Biochemist: The target is an arrestin-like N-terminal domain-containing protein from Verrucomicrobiota.

Target sequence: MGLFDKVKSMANAITGNAAKVSITAAPITIGVPFELNIQALASDSTVAYARVYVKVRGLEKIDLHDRDRDGTERIRRKETTFETEIVVEGAGELAAHENKTWTCEVSIPGTAPAIYRGRYAEHFYEAQAALDCTGNDPDSGWVRLQHA

Starting minibinder: VDYYSDYEKYFRYQAIKVEELLNKKKLSKKERSYLRAYLFILKEIEPYVDNPEVRKEIRKLIRKVKRKLKE

Predicted complex (target, then binder):
Amino acid sequence: MGLFDKVKSMANAITGNAAKVSITAAPITIGVPFELNIQALASDSTVAYARVYVKVRGLEKIDLHDRDRDGTERIRRKETTFETEIVVEGAGELAAHENKTWTCEVSIPGTAPAIYRGRYAEHFYEAQAALDCTGNDPDSGWVRLQHA
Amino acid sequence: VDYYSDYEKYFRYQAIKVEELLNKKKLSKKERSYLRAYLFILKEIEPYVDNPEVRKEIRKLIRKVKRKLKE
């Protein structure tokens, strides 16, 4: 690793721009194991990571307007209904511009709340993949999982 | 098959949250707002649940919520 690569690596680690991370999945059924596909593309320097990991969560969002004699109240609530974290791979690295992929299997228990979409509330599941790096972890952001 | 369970399973989760509020001696202003929101949700889901025994449970819970909100 040359001096320019070392400086770029430190800067990317501080900003979290070390790699572009993405996650995809086919539509899911609660209670049936499903596969997550993870991809990471390193930027212009080497990316060392302590692990590759995935988070899966369920969210209930309530948003409605309740009208009464004195006006309208907006009622909003956000609640995490399920969460799990899975280590996909241990320590490793990406060379500059390297593209790596991983897969992992996840299961959401059949007793977990169902996916739901109505006028006043929705319940859905999201997944996020990340590389555990010094500084900020490059991550995919939360990606909504689709119902099969 | 599983889509019949989807509305019923969502009701089961909702029912837990609603019963927690119903069991409190006193509700905060925010808790009362949440209970009102659950009332709207229960009314929305009840006609889509195909199991008649579960629909009966939903209607019973709706009545309990309405009584609690009058207190």
């Amino acid at each position: 690793m040359g001096l320019f690569d070392k400086v770029k690596s430190m800067a990317n680690a501080i900003t979290g721009n070390a790699a572009k991370v993405s996650i995809t999945a086919a539509p899911i059924t609660i209670g049936v194991p499903f596969e997550l596909n993870i991809q990471a593309l390193a930027s212009d320097s080497t990316v060392a990571y302590a692990r590759v990991y995935v988070k899966v969560r369920g969210l209930e969002k309530i948003d409605l307007h309740d009208r009464d004699r004195d006006g309208t109240e907006r009622i909003r609530r956000k609640e995490t209904t399920f969460e799990t974290e899975i280590v996909v791979e241990g320590a490793g690295e990406l060379a500059a511009h390297e593209n790596k992929t991983w897969t992992c299997e996840v299961s959401i228990p059949g007793t977990a709340p169902a996916i739901y979409r109505g006028r006043y509330a929705e319940h859905f599941y999201e997944a996020q993949a990340a590389l555990d790096c010094t500084g900020n972890d490059p991550d995919s952001g939360w990606v909504r999982l689709q119902h099969a | 098959v599983d889509y019949y369970s989807d509305y019923e399973k969502y009701f089961r989760y909702q029912a837990i949250k609603v019963e927690e509020l119903l069991n409190k001696k006193k509700l905060s202003k925010k808790e009362r707002s949440y209970l009102r929101a659950y009332l709207f949700i229960l009314k929305e889901i009840e006609p889509y649940v195909d199991n008649p025994e579960v629909r009966k449970e939903i209607r019973k819970l709706i009545r309990k919520v309405k009584r609690k909100l009058k207190e």

Structural biologist: Every structure and every verdict on binding here comes from computer prediction, with nothing measured.

Biochemist: What does Y10K do, in the binder's first helix?

Structural biologist: Y10 hydrogen-bonds to target E60 and rests against Y116 and H123. The variant is predicted to bind far more weakly than the starting design. Lysine forms a salt bridge with E60 and still touches Y116, but the H123 contact goes, as does binder Q14's bond to E60. Charge pairing apparently cannot replace what tyrosine offers.

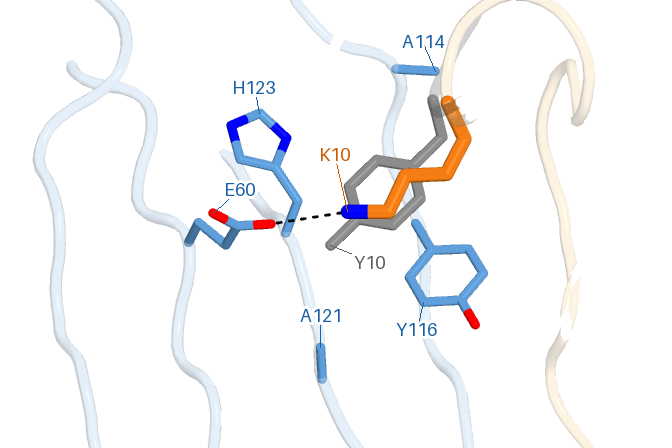
Y10K near target E60, Y116 and H123, with the old side chain gray, the new one orange and target residues blue. Here and below, any dashes link polar atoms that lie close in one sampled model; only those that persist from model to model count as bonds in the text.

Biochemist: And I45V, in the second helix?

Structural biologist: I45 leans on target Y116. Shortening it is expected to hurt. Valine still reaches that ring, but with one carbon fewer it probably fills the space less well.

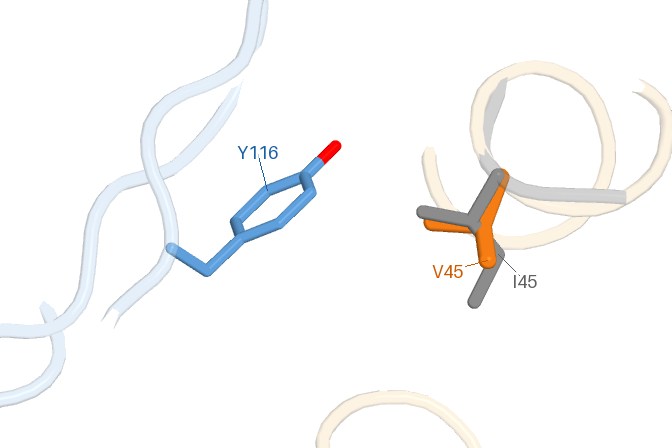
I45V beside target Y116.

Biochemist: Suppose Y10K is paired with S33Y?

Structural biologist: Besides Y10's contacts with target E60, Y116 and H123, this involves second-helix S33, which hydrogen-bonds to target E73 and touches I75. The pair comes out far behind in the prediction. The binder cannot be placed reliably, and since Y10K is already costly, the effect of S33Y is unclear.

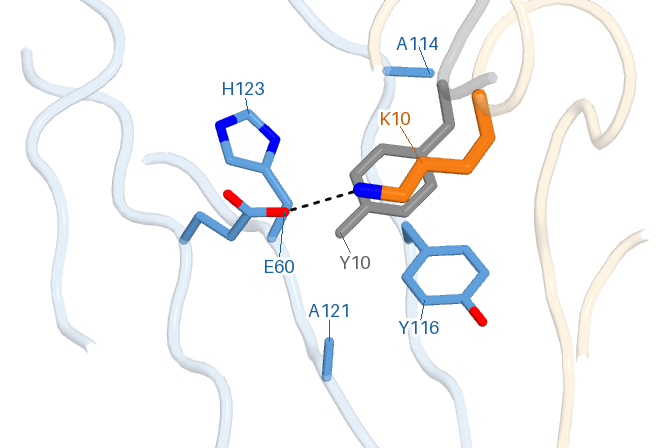
Y10K in this variant, with target E60, Y116 and H123.

Biochemist: What about F40H?

Structural biologist: F40, in the second helix, lies against target L64, D66 and Y120. The substitution is predicted to boost binding, so this variant becomes the parent. Histidine keeps those contacts and adds a hydrogen bond to D66, while binder S5 settles against target Y116. A polar ring likely suits a patch that is partly greasy and partly acidic.

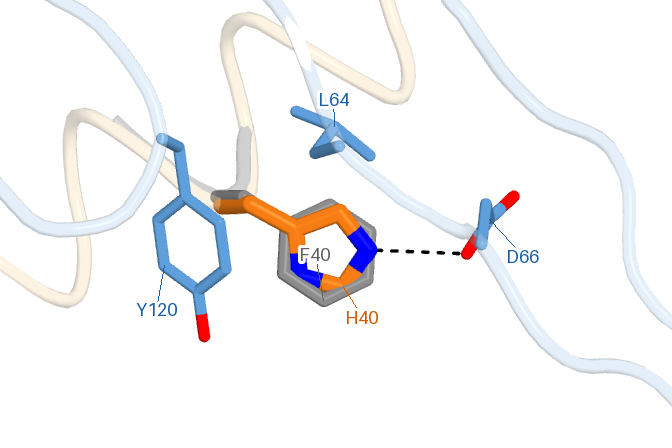
F40H among target L64, D66 and Y120.

Biochemist: How do Y7K and P47E fare on that parent?

Structural biologist: First-helix Y7 touches target Y116, while second-helix P47 has no lasting partner. Together they come out ahead in the prediction, and both carry forward into the new parent. K7 makes no stable contact, but E47 forms a salt bridge with target R119. The binder's N-terminus also engages, with V1 on target Y116 and D2 bonded backbone to backbone with R117. Either substitution, or both, could be responsible.

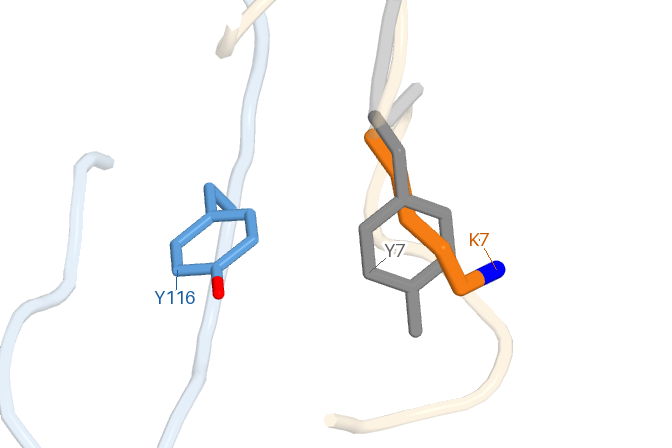
Y7K beside target Y116.

Biochemist: What happens with R36K?

Structural biologist: R36, on the second helix, makes salt bridges with target D66 and E73. Predicted binding is essentially unchanged, so the parent stays. Lysine keeps the E73 bridge and still touches D66, though binder E44 loses its bridge to target R119. Either positive side chain seems adequate at this acidic spot.

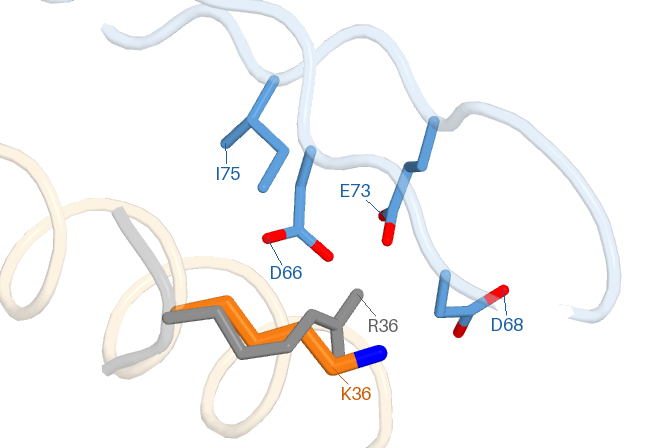
R36K with target D66, D68, E73 and I75.

Biochemist: And Y10F with Y13F?

Structural biologist: Y10 bonds to target E60 and contacts Y116 and H123; Y13, a helical turn away, lies on T81 and P113. Removing both hydroxyls is computed to be strongly unfavorable. F13 keeps its contacts, whereas F10 retains only Y116, and the bridge from binder E44 to target R119 goes. That points toward position 10, though this pair cannot settle it.

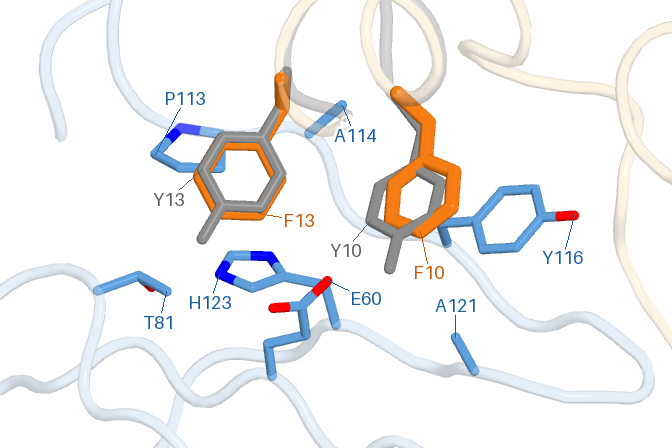
Y10F and Y13F near target E60, T81, P113, Y116 and H123.

Biochemist: What does Y38L do?

Structural biologist: Y38, in the second helix, sits against target I62 and hydrogen-bonds to R77. This variant is predicted to bind more weakly than the parent. Leucine holds neither partner, probably because it lacks both the reach and the hydroxyl. Binder V1, D2 and Y4 lose their target contacts too.

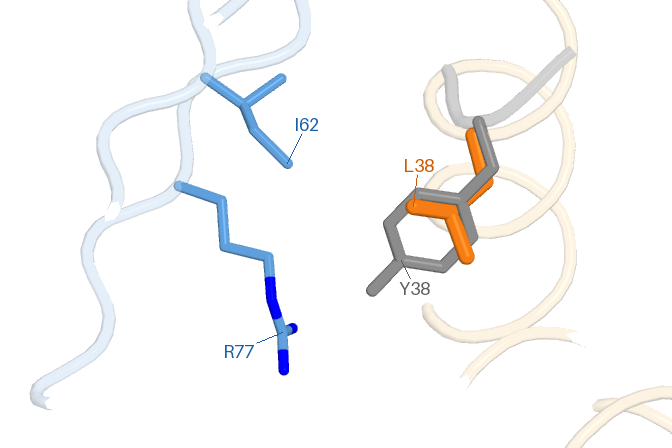
Y38L with target I62 and R77.

Biochemist: How about Y13F alone?

Structural biologist: Y13 covers target T81 and P113. The prediction comes out level with the parent, which is retained. Phenylalanine covers the same residues, so the hydroxyl appears dispensable.

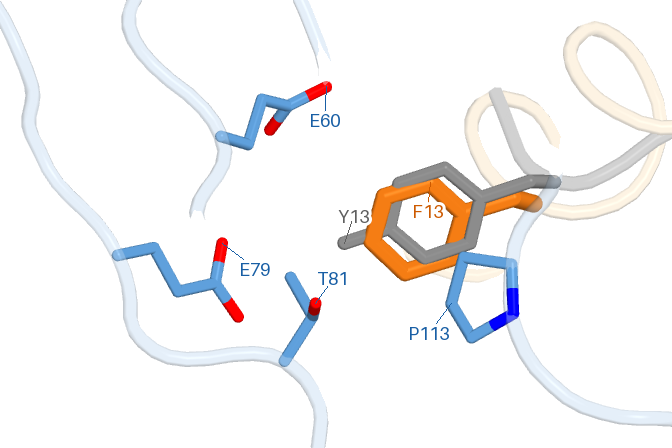
Y13F near target E60, E79, T81 and P113.

Biochemist: And S5P together with Y38L?

Structural biologist: S5, in the binder's N-terminal loop, touches target Y116 and hydrogen-bonds to the R117 backbone; Y38 engages I62 and R77. The combination is expected to hurt. Proline nestles against target I115, Y116 and H147 but loses the hydrogen bond, and L38 again finds no partner. Y38L could account for the loss by itself.

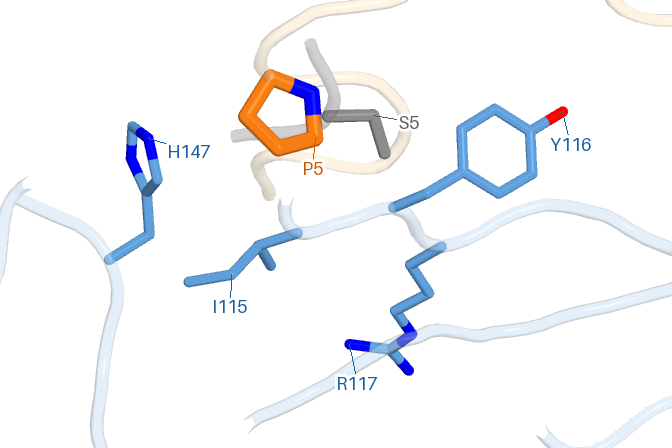
S5P with target I115, Y116, R117 and H147.

Biochemist: What of S5K with Q14I?

Structural biologist: S5 holds target Y116 and R117, and first-helix Q14 hydrogen-bonds to E60. These substitutions are predicted to diminish binding sharply. K5 has no settled contact, I14 only grazes E60, and the binder's N-terminus lets go. Losing hydrogen bonds at both sites may explain it, but the shares cannot be separated.

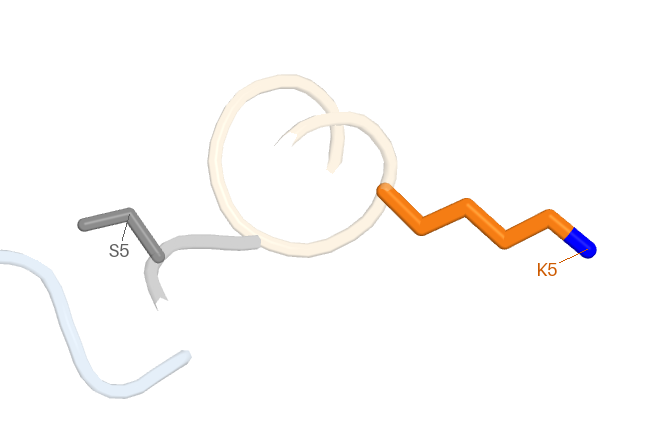
S5K, with the old binder overlaid on the new pose and no target residue near enough to draw.

Biochemist: How does D6L with I41M turn out?

Structural biologist: Loop residue D6 touches target A114 and bonds backbone to backbone with I115, while second-helix I41 fits against I62 and A121. The variant falls far behind in the prediction. L6 merely brushes its partners and the N-terminal contacts fade, while M41 keeps both neighbors. A displaced loop or a poorer methionine fit could each contribute.

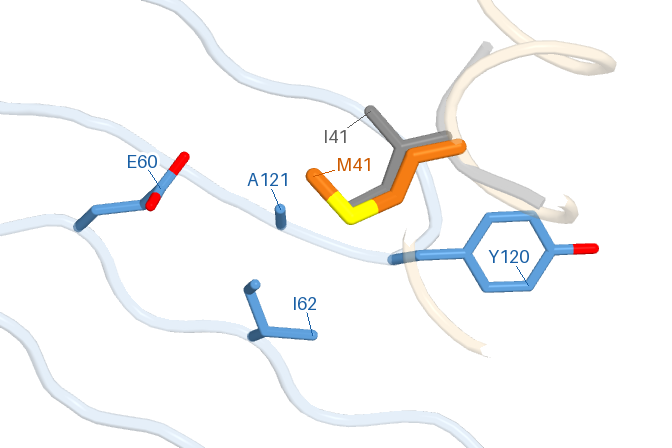
I41M among target E60, I62, Y120 and A121.

Biochemist: And D6E with E47N?

Structural biologist: D6 lies along target A114 and I115, and E47 pairs with R119. The change is computed to be unfavorable. E6 shifts to target H147, neutral N47 gives up the salt bridge, and binder V1, D2 and Y4 disengage. Both the loop shift and the lost charge are plausible causes.

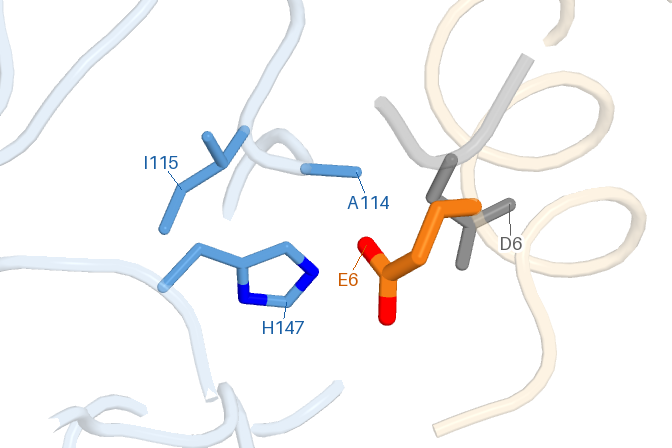
D6E with target A114, I115 and H147.

Biochemist: What about D2N plus Q14V?

Structural biologist: Loop residue D2 rests on target R117 and bonds to its backbone; Q14 bonds to E60. Weaker binding is predicted. Neither new residue keeps a partner, although binder Y13 picks up a bond to E60. Valine cannot hydrogen-bond through its side chain, and asparagine lacks the charge that may favor R117, so either could matter.

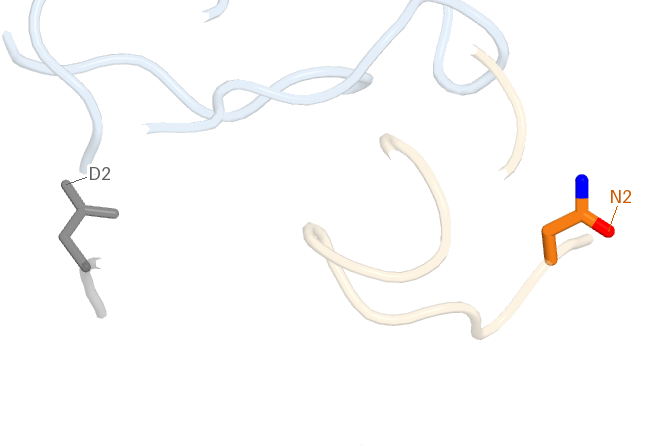
D2N, with the old binder superimposed on the new pose and no target residue within drawing range.

Biochemist: What does Y10F do on its own?

Structural biologist: Y10 offers its hydroxyl to target E60 and its ring to Y116 and H123. The substitution is expected to hurt, though less than it does alongside Y13F. Phenylalanine keeps the ring contacts but cannot bond to E60. Taken with Y10K, this suggests the site wants both ring and hydroxyl.

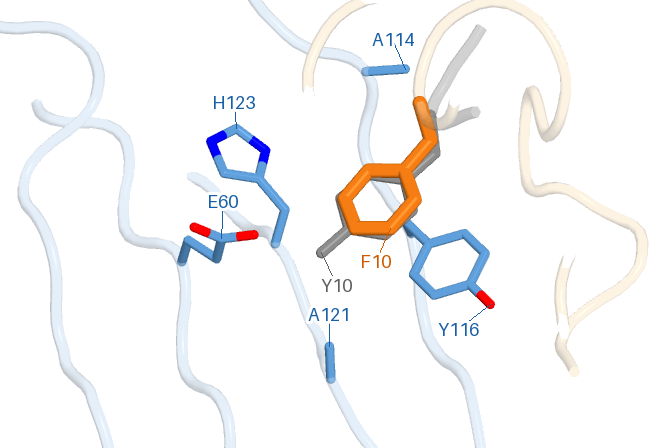
Y10F near target E60, Y116 and H123.

Biochemist: And I41L?

Structural biologist: I41 sits against target I62 and A121. Leucine is predicted to diminish binding greatly. It keeps both contacts and adds Y120, so the local contacts don't explain the drop. The binder's N-terminal bonds to target R117 vanish, and perhaps the different branching nudges the whole binder out of position.

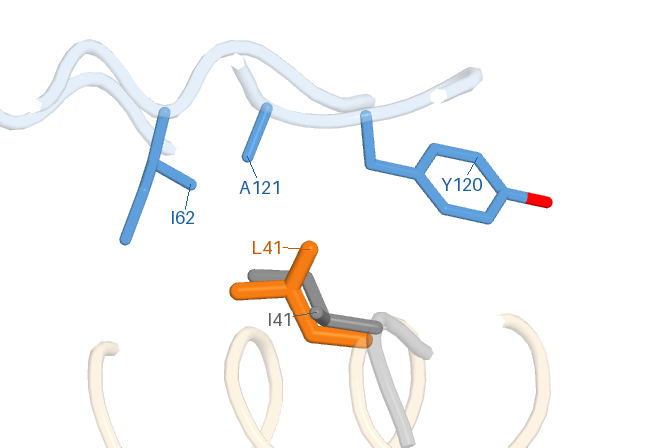
I41L among target I62, Y120 and A121.

Biochemist: What happens with E44S?

Structural biologist: From the second helix, E44 lies along target G118, R119 and Y120, hydrogen-bonds to Y116 and the R119 backbone, and forms a salt bridge with R119. The variant comes out behind in the prediction. Serine touches only Y120, presumably being too short, as well as uncharged, to sustain that network.

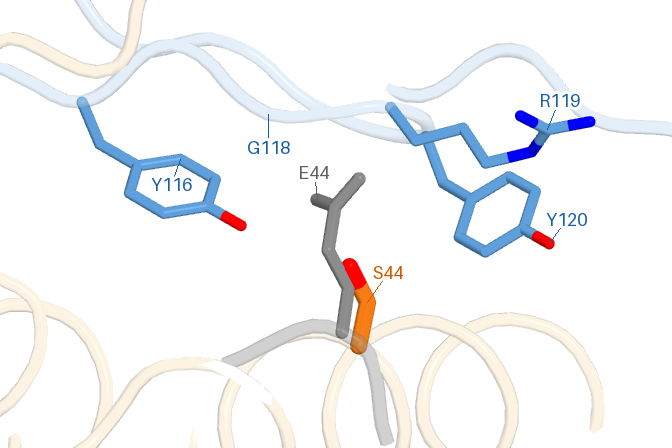
E44S with target Y116, G118, R119 and Y120.

Biochemist: How do D2H and K17Q fare?

Structural biologist: D2 holds target R117, and in this parent first-helix K17 forms a salt bridge with E60. The pair is computed to be unfavorable. Neither replacement finds a lasting partner, and binder V1, Y4 and S5 lose contacts. Each removes a charge that complements the target, so neither can be singled out.

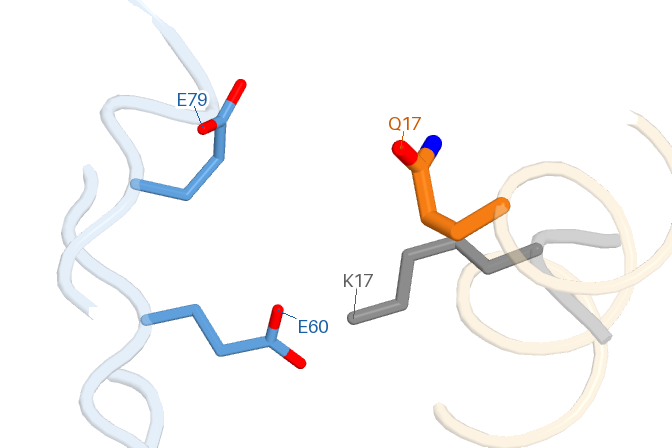
K17Q near target E60 and E79.

Biochemist: And Y38Q with E44L?

Structural biologist: Y38 engages target I62 and R77, while E44 grips the loop from Y116 to Y120. This variant is predicted to bind much more weakly. No trustworthy arrangement of the complex emerges, perhaps because two anchors go at once.

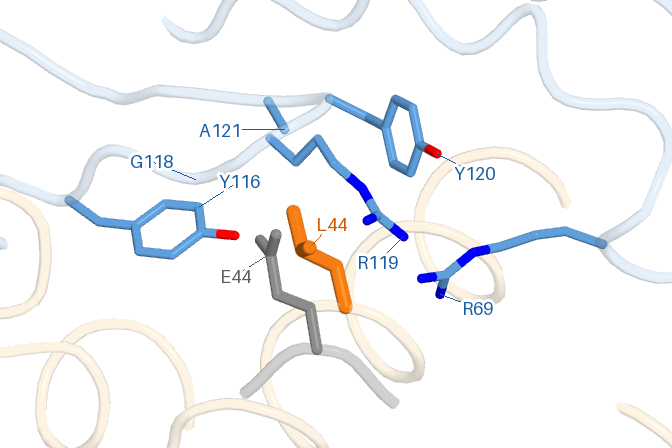
E44L with target R69 and the Y116 to A121 region.

Biochemist: Which design is best overall?

Structural biologist: The parent carrying Y7K, F40H and P47E. It comes out far ahead of the start in the prediction, with a confidently modelled interface.

Final sequence: VDYYSDKEKYFRYQAIKVEELLNKKKLSKKERSYLRAYLHILKEIEEYVDNPEVRKEIRKLIRKVKRKLKE

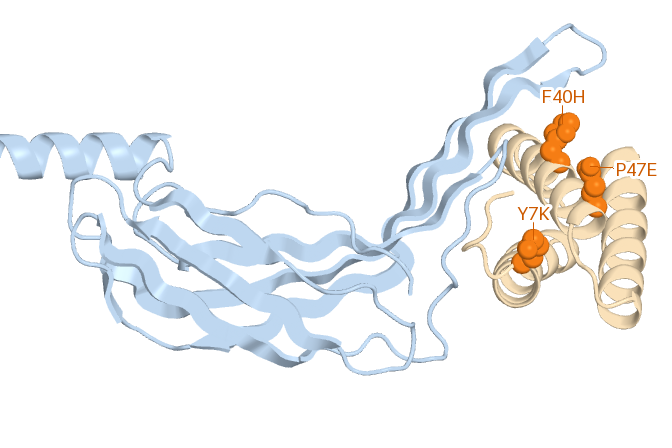
The final complex, with the target pale blue, the binder pale orange and side chains that differ from the start as orange spheres.

Biochemist: So what does this target want from a binder?

Structural biologist: The predictions favor a snug nonpolar center with well-placed polar groups around it. That means isoleucine at binder 41 against target I62 and A121, and at 45 against Y116. Tyrosine is favored at 10, reaching target E60, and at 38, spanning I62 and R77. Histidine at 40 suits target D66, and glutamate at 44 anchors the loop around R119. Position 13 accepts tyrosine or phenylalanine, and 36 accepts arginine or lysine.

Evidence for binder E47, Q14, K17 and the N-terminal loop along target A114 to R117 comes only from paired substitutions, so keeping them is a more tentative preference. The predictions argue against reshaping the isoleucines, removing the ring or hydroxyl at 10, and shortening 38 or 44.